Q: The target is a DUF4375 domain-containing protein from Actinomycetes.

Target sequence: MPKPVDLSSPASRREALRMVDVGDPRPHHAMLRDIFDHERAWREGPDSGESDEYEQIYVTAFLLFLIGDPADSCRLYGAKFRTGDMDLGVGFDAQAIFGAGRHETLRWLAENGYTDECAHLSEWLLHAEDPRIEDWARQVRDYFYSPDGVLLLDQL

Starting minibinder: KNTSRFLFYMEIDKDLSEEEKEKEKEKQAKKNLKKVKDKIKMKMRENGISDDDINDDSDDKAYDITVKPEVVTTPGGNVNVVTRIKAKLKN

Folding the sequences together gives this model.
């Protein structure tokens, strides 16, 4: 029986993230959503700035981007644009929202009632996409993973 | 929340000299600090502080800000400037 992730334990989350194959993260989709939601809530809490494990949300967002389910666009949008957390609003990369691609992401948002988000992201794609999503994804992969796919988070 | 932490990274030309890398590190630190300071000013406005009371050094009065830029070479050989910024509310 697989052992569930202890979301309250930074070491448990880090080990779980290390077990994800960056070349095929989809088998861990539900776990990655749980870690992402936990990390966002933690970052918005009173003590998050004292933790050395503050970068897990960026790795997890990248893995959700790679899975490319358009339903994750609204949770990723929320982390960038609807958080009270100052450091996510500045440091979280909006490119992560577009794992399903630019068109499919906008289509999903519009069809599911997220019309304000869809309009905002349409404008962002026209004027603020820097770096381009594809270049961003390569740079993030290179930052967090060795060429052979080993997660580098413990060195941070 | 009393402390906020920001992580920025930007890939740079791996063939830059050490002097050029140091200049790029300083450039990125200033750019990223400005982003953080702009966000702090937005937060002050959202909390009802008037525009007349917000100036270029208002964030330094409210926060202790530490900026730690670093040039990092990844295992793949790419070079990044990594800037870590910590903003802690003063007592």
């Amino acid at each position: 029986m697989p052992k569930p992730v202890d979301l309250s334990s930074p070491a448990s989350r880090r080990e779980a993230l290390r077990m994800v194959d960056v070349g095929d993260p989809r088998p861990h989709h539900a776990m990655l959503r749980d870690i992402f939601d936990h990390e966002r809530a933690w970052r918005e809490g009173p003590d998050s700035g004292e933790s050395d494990e503050y970068e897990q949300i960026y790795v997890t967002a990248f893995l959700l981007f790679l899975i490319g389910d358009p339903a994750d666009s609204c949770r990723l949008y929320g982390a960038k644009f609807r958080t009270g957390d100052m450091d996510l609003g500045v440091g979280f990369d909006a490119q992560a929202i577009f794992g399903a691609g630019r068109h499919e992401t906008l289509r999903w948002l519009a069809e599911n009632g997220y019309t304000d988000e869809c309009a905002h992201l349409s404008e962002w794609l026209l004027h603020a996409e820097d770096p381009r999503i594809e270049d961003w994804a390569r740079q993030v992969r290179d930052y967090f993973y060795s060429p052979d796919g080993v997660l580098l988070l413990d060195q941070l | 929340k009393n402390t906020s932490r920001f992580l920025f990274y930007m890939e740079i030309d791996k063939d830059l000299s050490e002097e050029e890398k140091e200049k790029e590190k300083e450039k990125q630190a200033k750019k990223n600090l400005k982003k953080v300071k702009d966000k702090i000013k937005m937060k002050m406005r959202e909390n009802g502080i008037s525009d007349d009371d917000i100036n270029d050094d208002s964030d330094d009065k409210a926060y202790d800000i530490t900026v730690k830029p670093e040039v990092v070479t990844t295992p793949g050989g790419n070079v990044n400037v990594v800037t870590r910024i910590k903003a802690k509310l003063k007592n």

A: All structures and outcomes discussed here are computed predictions, and none has been checked by experiment.

Q: The first trial combines K1Y and V82Y in the binder. What happens?

A: Predicted affinity decreases sharply. The binder's Lys1, in a terminal loop, forms salt bridges with target Asp85 and Asp87 and hydrogen bonds to Ser48 and the Arg43 backbone. Binder Val82, on strand 3, rests against target Tyr143. The variant cannot be placed reliably, and this trial does not separate the mutations. The starting design remains the current lead.

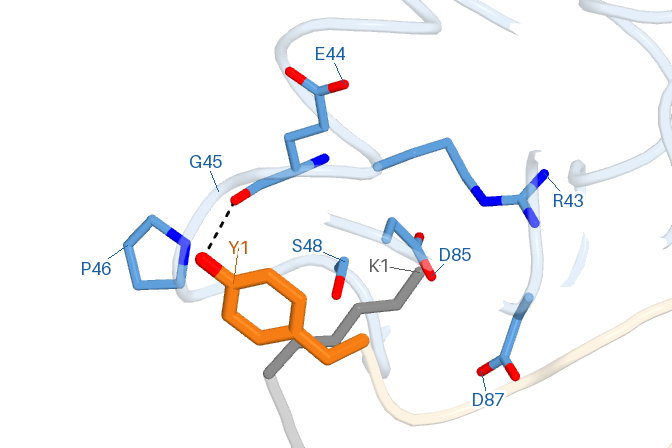
K1Y is shown near target Arg43, Ser48, Asp85 and Asp87, with the old side chain gray, the new one orange and target residues blue. Only one of the repeated predictions is pictured each time, with dashes for its possible hydrogen bonds; the text counts only contacts that most of the models share.

Q: What does K39Y do in the binder's first helix?

A: Computed binding goes up. Lys39 lies against target Met86 and Val90, and tyrosine keeps those contacts while also reaching Gly89. An aromatic ring plausibly suits this nonpolar patch better than a charged side chain. Although binder Lys43 loses its hydrogen bond to the target's Gly84 backbone, K39Y is carried forward.

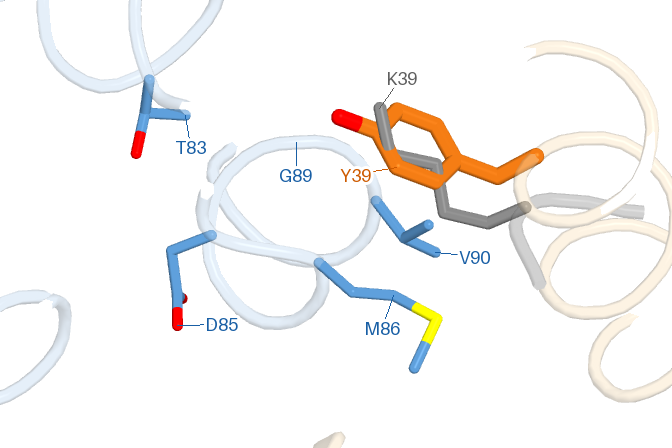
K39Y is shown beside target Met86, Gly89 and Val90.

Q: How about K1F together with E11Q?

A: This is expected to be a weaker binder than the current lead. Phe1 gives up lysine's salt bridges and hydrogen bonds and only grazes the target from Arg43 to Pro46. On strand 1, Gln11 escapes glutamate's like-charge proximity to target Asp142 but loses the salt bridge to Arg138. Either loss of charge pairing could contribute.

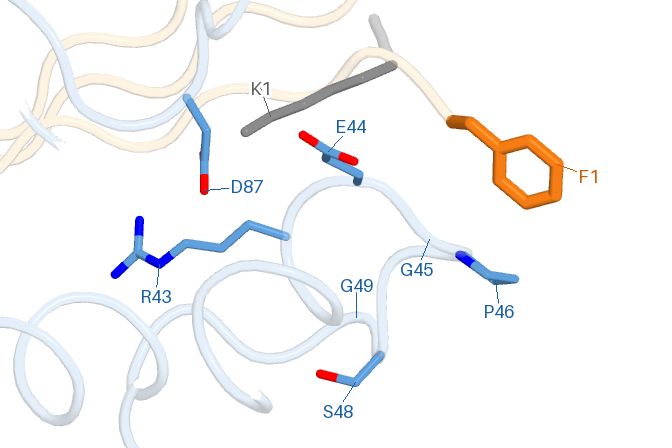
K1F appears with target Arg43, Pro46, Ser48 and Asp87.

Q: What comes of V36W, in helix 1?

A: The modelled interface deteriorates severely. Binder Val36 only brushes target Val90, and with tryptophan there is no dependable bound arrangement. The large ring may not fit here, but the contacts do not establish a cause.

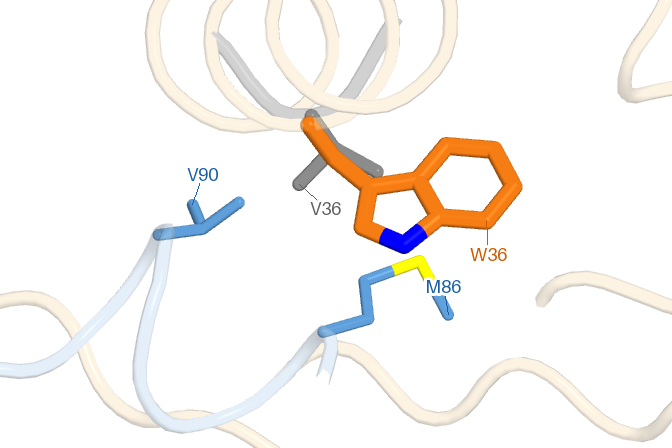
V36W is drawn next to target Met86 and Val90.

Q: And K1Y on its own?

A: Computed binding goes down steeply. In the current lead, Lys1 pairs with target Asp85 and Asp87 and lies against Pro46, whereas the tyrosine variant has no reliable placement. This mutation is therefore damaging even without V82Y, probably because a neutral ring cannot replace a positive charge beside those aspartates.

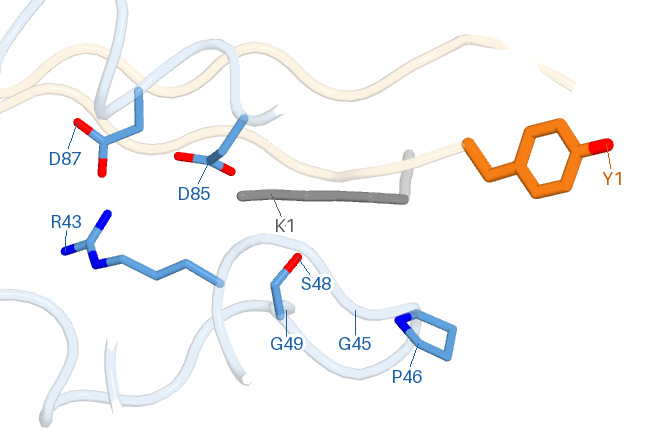
K1Y is pictured among target Pro46, Ser48, Asp85 and Asp87.

Q: What is the effect of F6Q with Y63L?

A: There is a large decrease in predicted affinity. Binder Phe6, on strand 1, covers target Met86, Asp87 and Val90, while binder Tyr63, on strand 2, also meets Met86. The variant's position on the target is uncertain. Removing both rings may strip away nonpolar packing, though their separate shares are unknown.

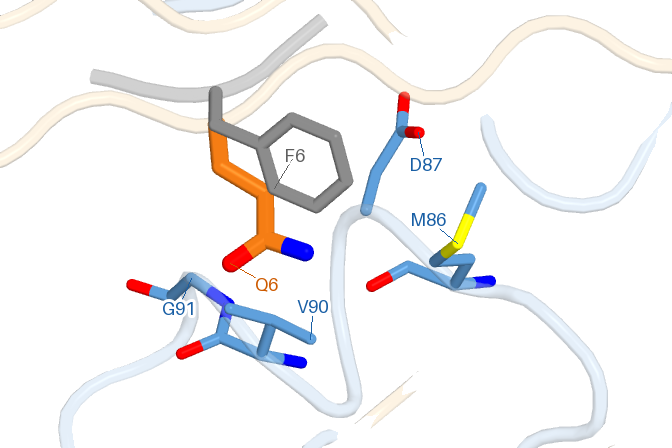
F6Q is overlaid on the earlier design's pose, near target Met86, Asp87 and Val90.

Q: How does R5S, on strand 1, fare?

A: Predicted affinity decreases. The binder's Arg5 hydrogen bonds to the backbone of target Gly49 and leans on Tyr54. Serine, apparently too short for either contact, keeps only its own backbone hydrogen bond to target Asp87. The salt bridge between binder Arg84 and target Glu55 also disappears.

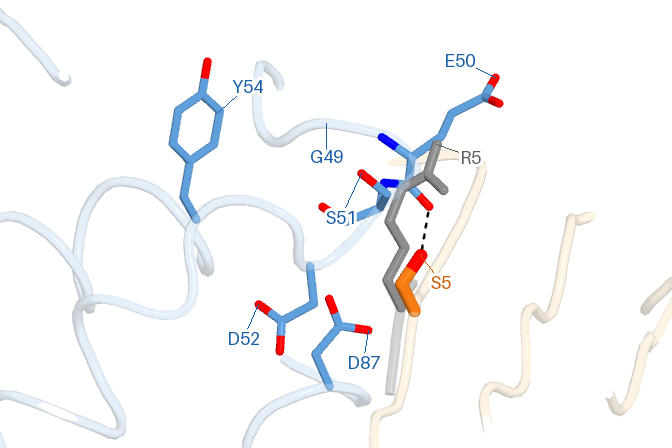
R5S is shown with target Gly49, Tyr54 and Asp87.

Q: And R5L at the same position?

A: That is expected to be a much weaker binder than the current lead. Leucine retains the contacts with target Tyr54 and Asp87 but loses the hydrogen bond to Gly49. A nonpolar side chain may be poorly suited to this polar stretch of the target, although the contacts alone do not explain why it fares worse than serine.

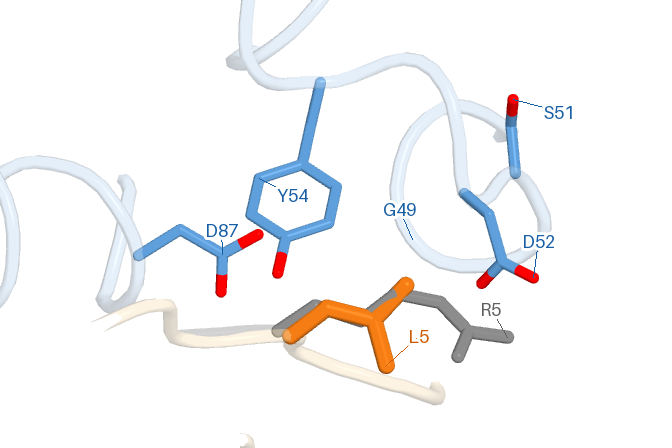
R5L appears beside target Gly49, Asp52, Tyr54 and Asp87.

Q: What about R5K paired with F8Y?

A: Computed binding goes down a long way, and no trustworthy complex emerges. Lysine keeps the charge of Arg5 but may not reproduce its hydrogen bond to target Gly49. Binder Phe8, also on strand 1, touches target Val90, where an added hydroxyl could be unwelcome. Either mutation, or both, may be responsible.

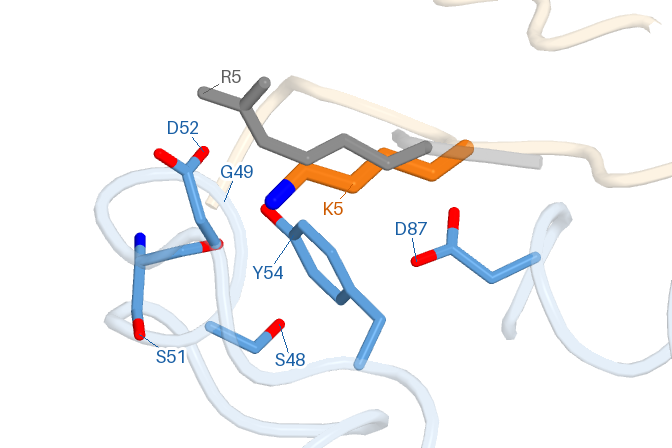
R5K is laid onto the earlier design's pose, with target Gly49, Asp52 and Tyr54.

Q: What happens with R5N and Y39M?

A: The modelled interface improves, and both mutations enter the current lead. Asn5 preserves arginine's contacts with target Gly49, Tyr54 and Asp87, and its backbone gains a hydrogen bond to Arg43. Binder Met39 covers target Met86, Gly89 and Val90, as tyrosine does. Elsewhere, binder Leu7, Lys43 and Val82 regain contacts with target Tyr58, Gly84 and Tyr143, respectively. Neither mutation can take sole credit, but position 5 evidently can work without a positive charge.

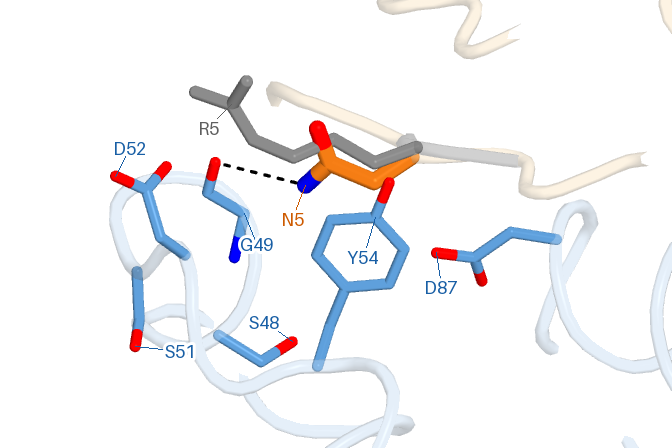
R5N is drawn with target Gly49, Tyr54 and Asp87.

Q: From there, what do N5L and T74S do?

A: Predicted affinity decreases greatly, leaving no credible bound structure. Leucine's side chain cannot hydrogen bond to target Gly49 as Asn5 does. Binder Thr74, on strand 2, touches and hydrogen bonds to target Asp142, and serine keeps its hydroxyl but lacks its methyl group. The result agrees with the earlier leucine trial, though T74S may contribute.

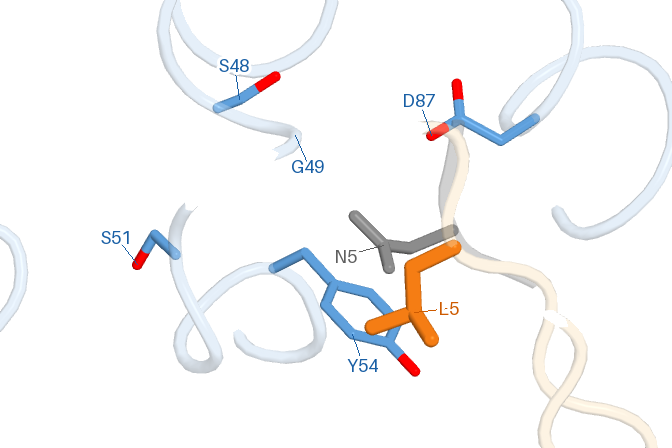
N5L is superimposed on the earlier design's pose, near target Gly49, Tyr54 and Asp87.

Q: How does N5R with Y9I compare?

A: Computed binding is essentially unchanged, so the current lead stays. Arg5 adds a salt bridge to target Asp52 and a hydrogen bond to the Ser51 backbone. On strand 1, Ile9 contacts target Tyr143 just as Tyr9 does. The mutations may offset each other, or both may matter little.

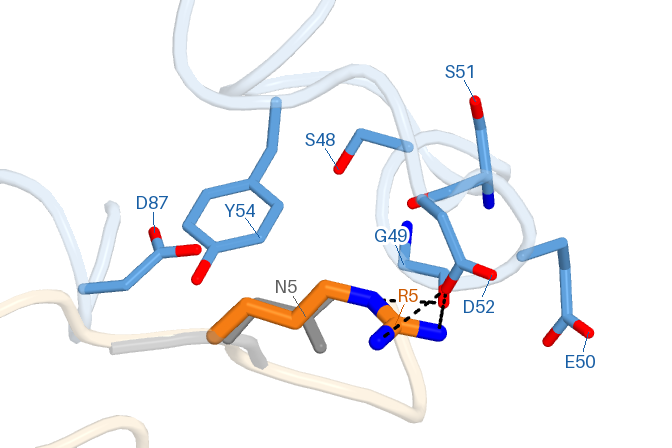
N5R is shown alongside target Gly49, Ser51, Asp52 and Tyr54.

Q: What does R84F do on strand 3?

A: The modelled interface deteriorates. Binder Arg84 makes a salt bridge with target Glu55 and a hydrogen bond to Tyr143, and phenylalanine trades these for packing against Tyr54. Other contacts go too, including that of binder Leu7 with target Tyr58. The ring apparently cannot make up for the lost polar interactions.

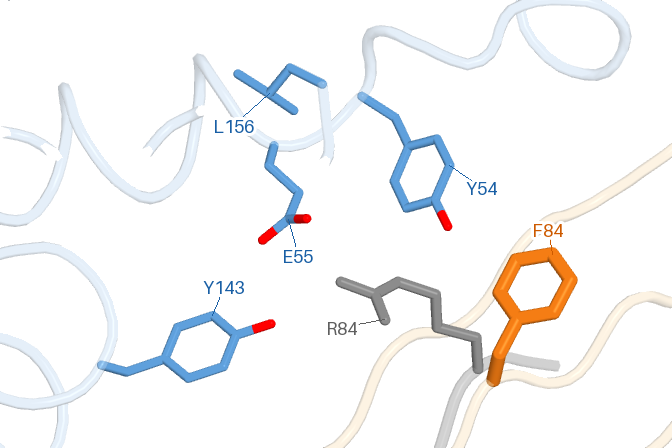
R84F is pictured with target Tyr54, Glu55 and Tyr143.

Q: What does K1Y do now that the binder carries Asn5 and Met39?

A: The variant is expected to be a far weaker binder. Lys1 lacks its hydrogen bond to target Ser48 in this background but still pairs with Asp85 and Asp87. Tyrosine again leaves the binding arrangement unresolved, which supports the inference that the charge pairing matters.

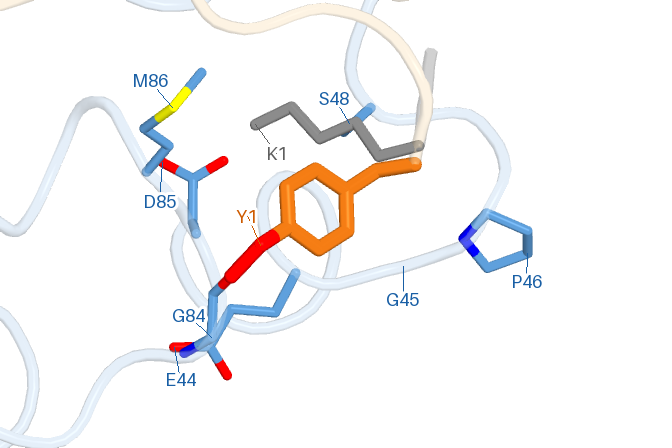
K1Y appears near target Pro46, Ser48 and Asp85.

Q: And L7M combined with K35R?

A: Computed binding goes down. On strand 1, Met7 keeps leucine's contacts with target Glu55 and Tyr58 and adds Tyr143. In helix 1, Arg35 hydrogen bonds to the backbone of target Val90, a residue that lysine scarcely reaches. However, the hydrogen bonds from binder Arg84 to target Tyr143 and from the binder's Asn5 backbone to target Arg43 vanish. Those losses may outweigh the local gains.

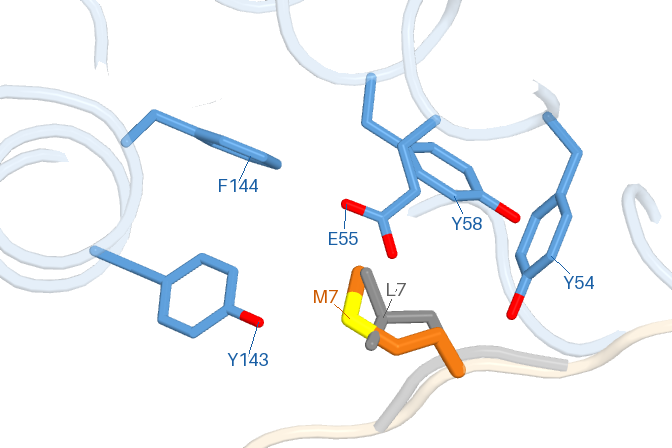
L7M is drawn among target Glu55, Tyr58 and Tyr143.

Q: What results from N5R with N80Q?

A: Predicted affinity increases, and both mutations are kept. Arg5 retains asparagine's contacts while adding a salt bridge to target Asp52 and a hydrogen bond to the Ser51 backbone. On strand 3, Asn80 only skims target Asp142, whereas the longer Gln80 hydrogen bonds to the backbone of target Gln139. Binder Tyr9 also gains a hydrogen bond to target Asp93. Added reach may help at both mutated positions, but neither mutation is tested alone.

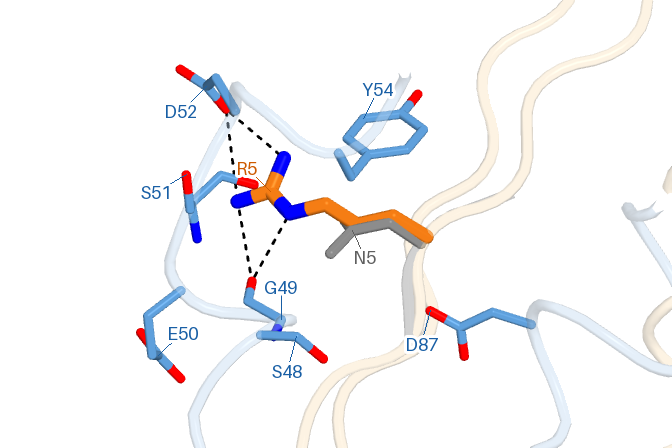
N5R is shown with target Ser51, Asp52, Tyr54 and Asp87.

Q: Which design ranks best overall?

A: The one from that trial, which is expected to be a much stronger binder than the start. Its net mutations are K39M and N80Q, since position 5 is back to arginine.

Final sequence: KNTSRFLFYMEIDKDLSEEEKEKEKEKQAKKNLKKVKDMIKMKMRENGISDDDINDDSDDKAYDITVKPEVVTTPGGNVQVVTRIKAKLKN

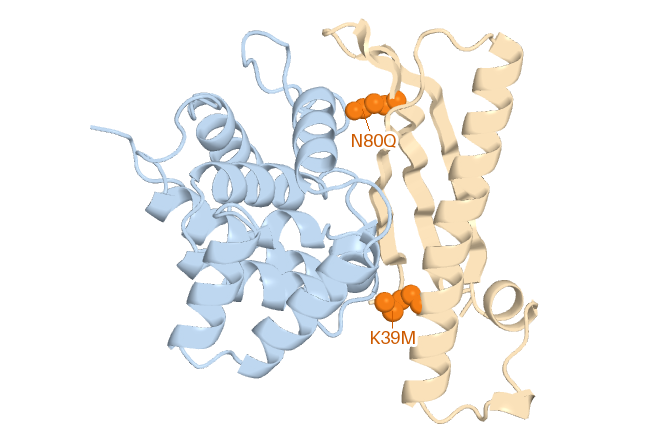
The whole final complex is shown with the target pale blue, the binder pale orange and side chains that differ from the start as orange spheres.

Q: What does this target want from a binder?

A: The predictions favor positive side chains facing the target's acidic residues: binder Lys1 at Asp85 and Asp87, and binder Arg84 at Glu55. At binder position 5, they favor a hydrogen bond donor that reaches the target's Gly49 backbone, either asparagine or arginine, with arginine also able to pair with Asp52.

The target's Met86 and Val90 patch appears to prefer tyrosine or methionine over lysine at binder position 39, alongside the binder's Phe6, Phe8 and Tyr63. The best model also sets binder Leu7, Tyr9 and Val82 against target Tyr143, Glu11 by target Arg138, and Gln80 by target Gln139, although their individual contributions are not isolated.

The predictions argue against aromatic rings at binder positions 1 and 84, serine or leucine at 5, and tryptophan at 36. They favor adding contacts while preserving the existing salt bridges.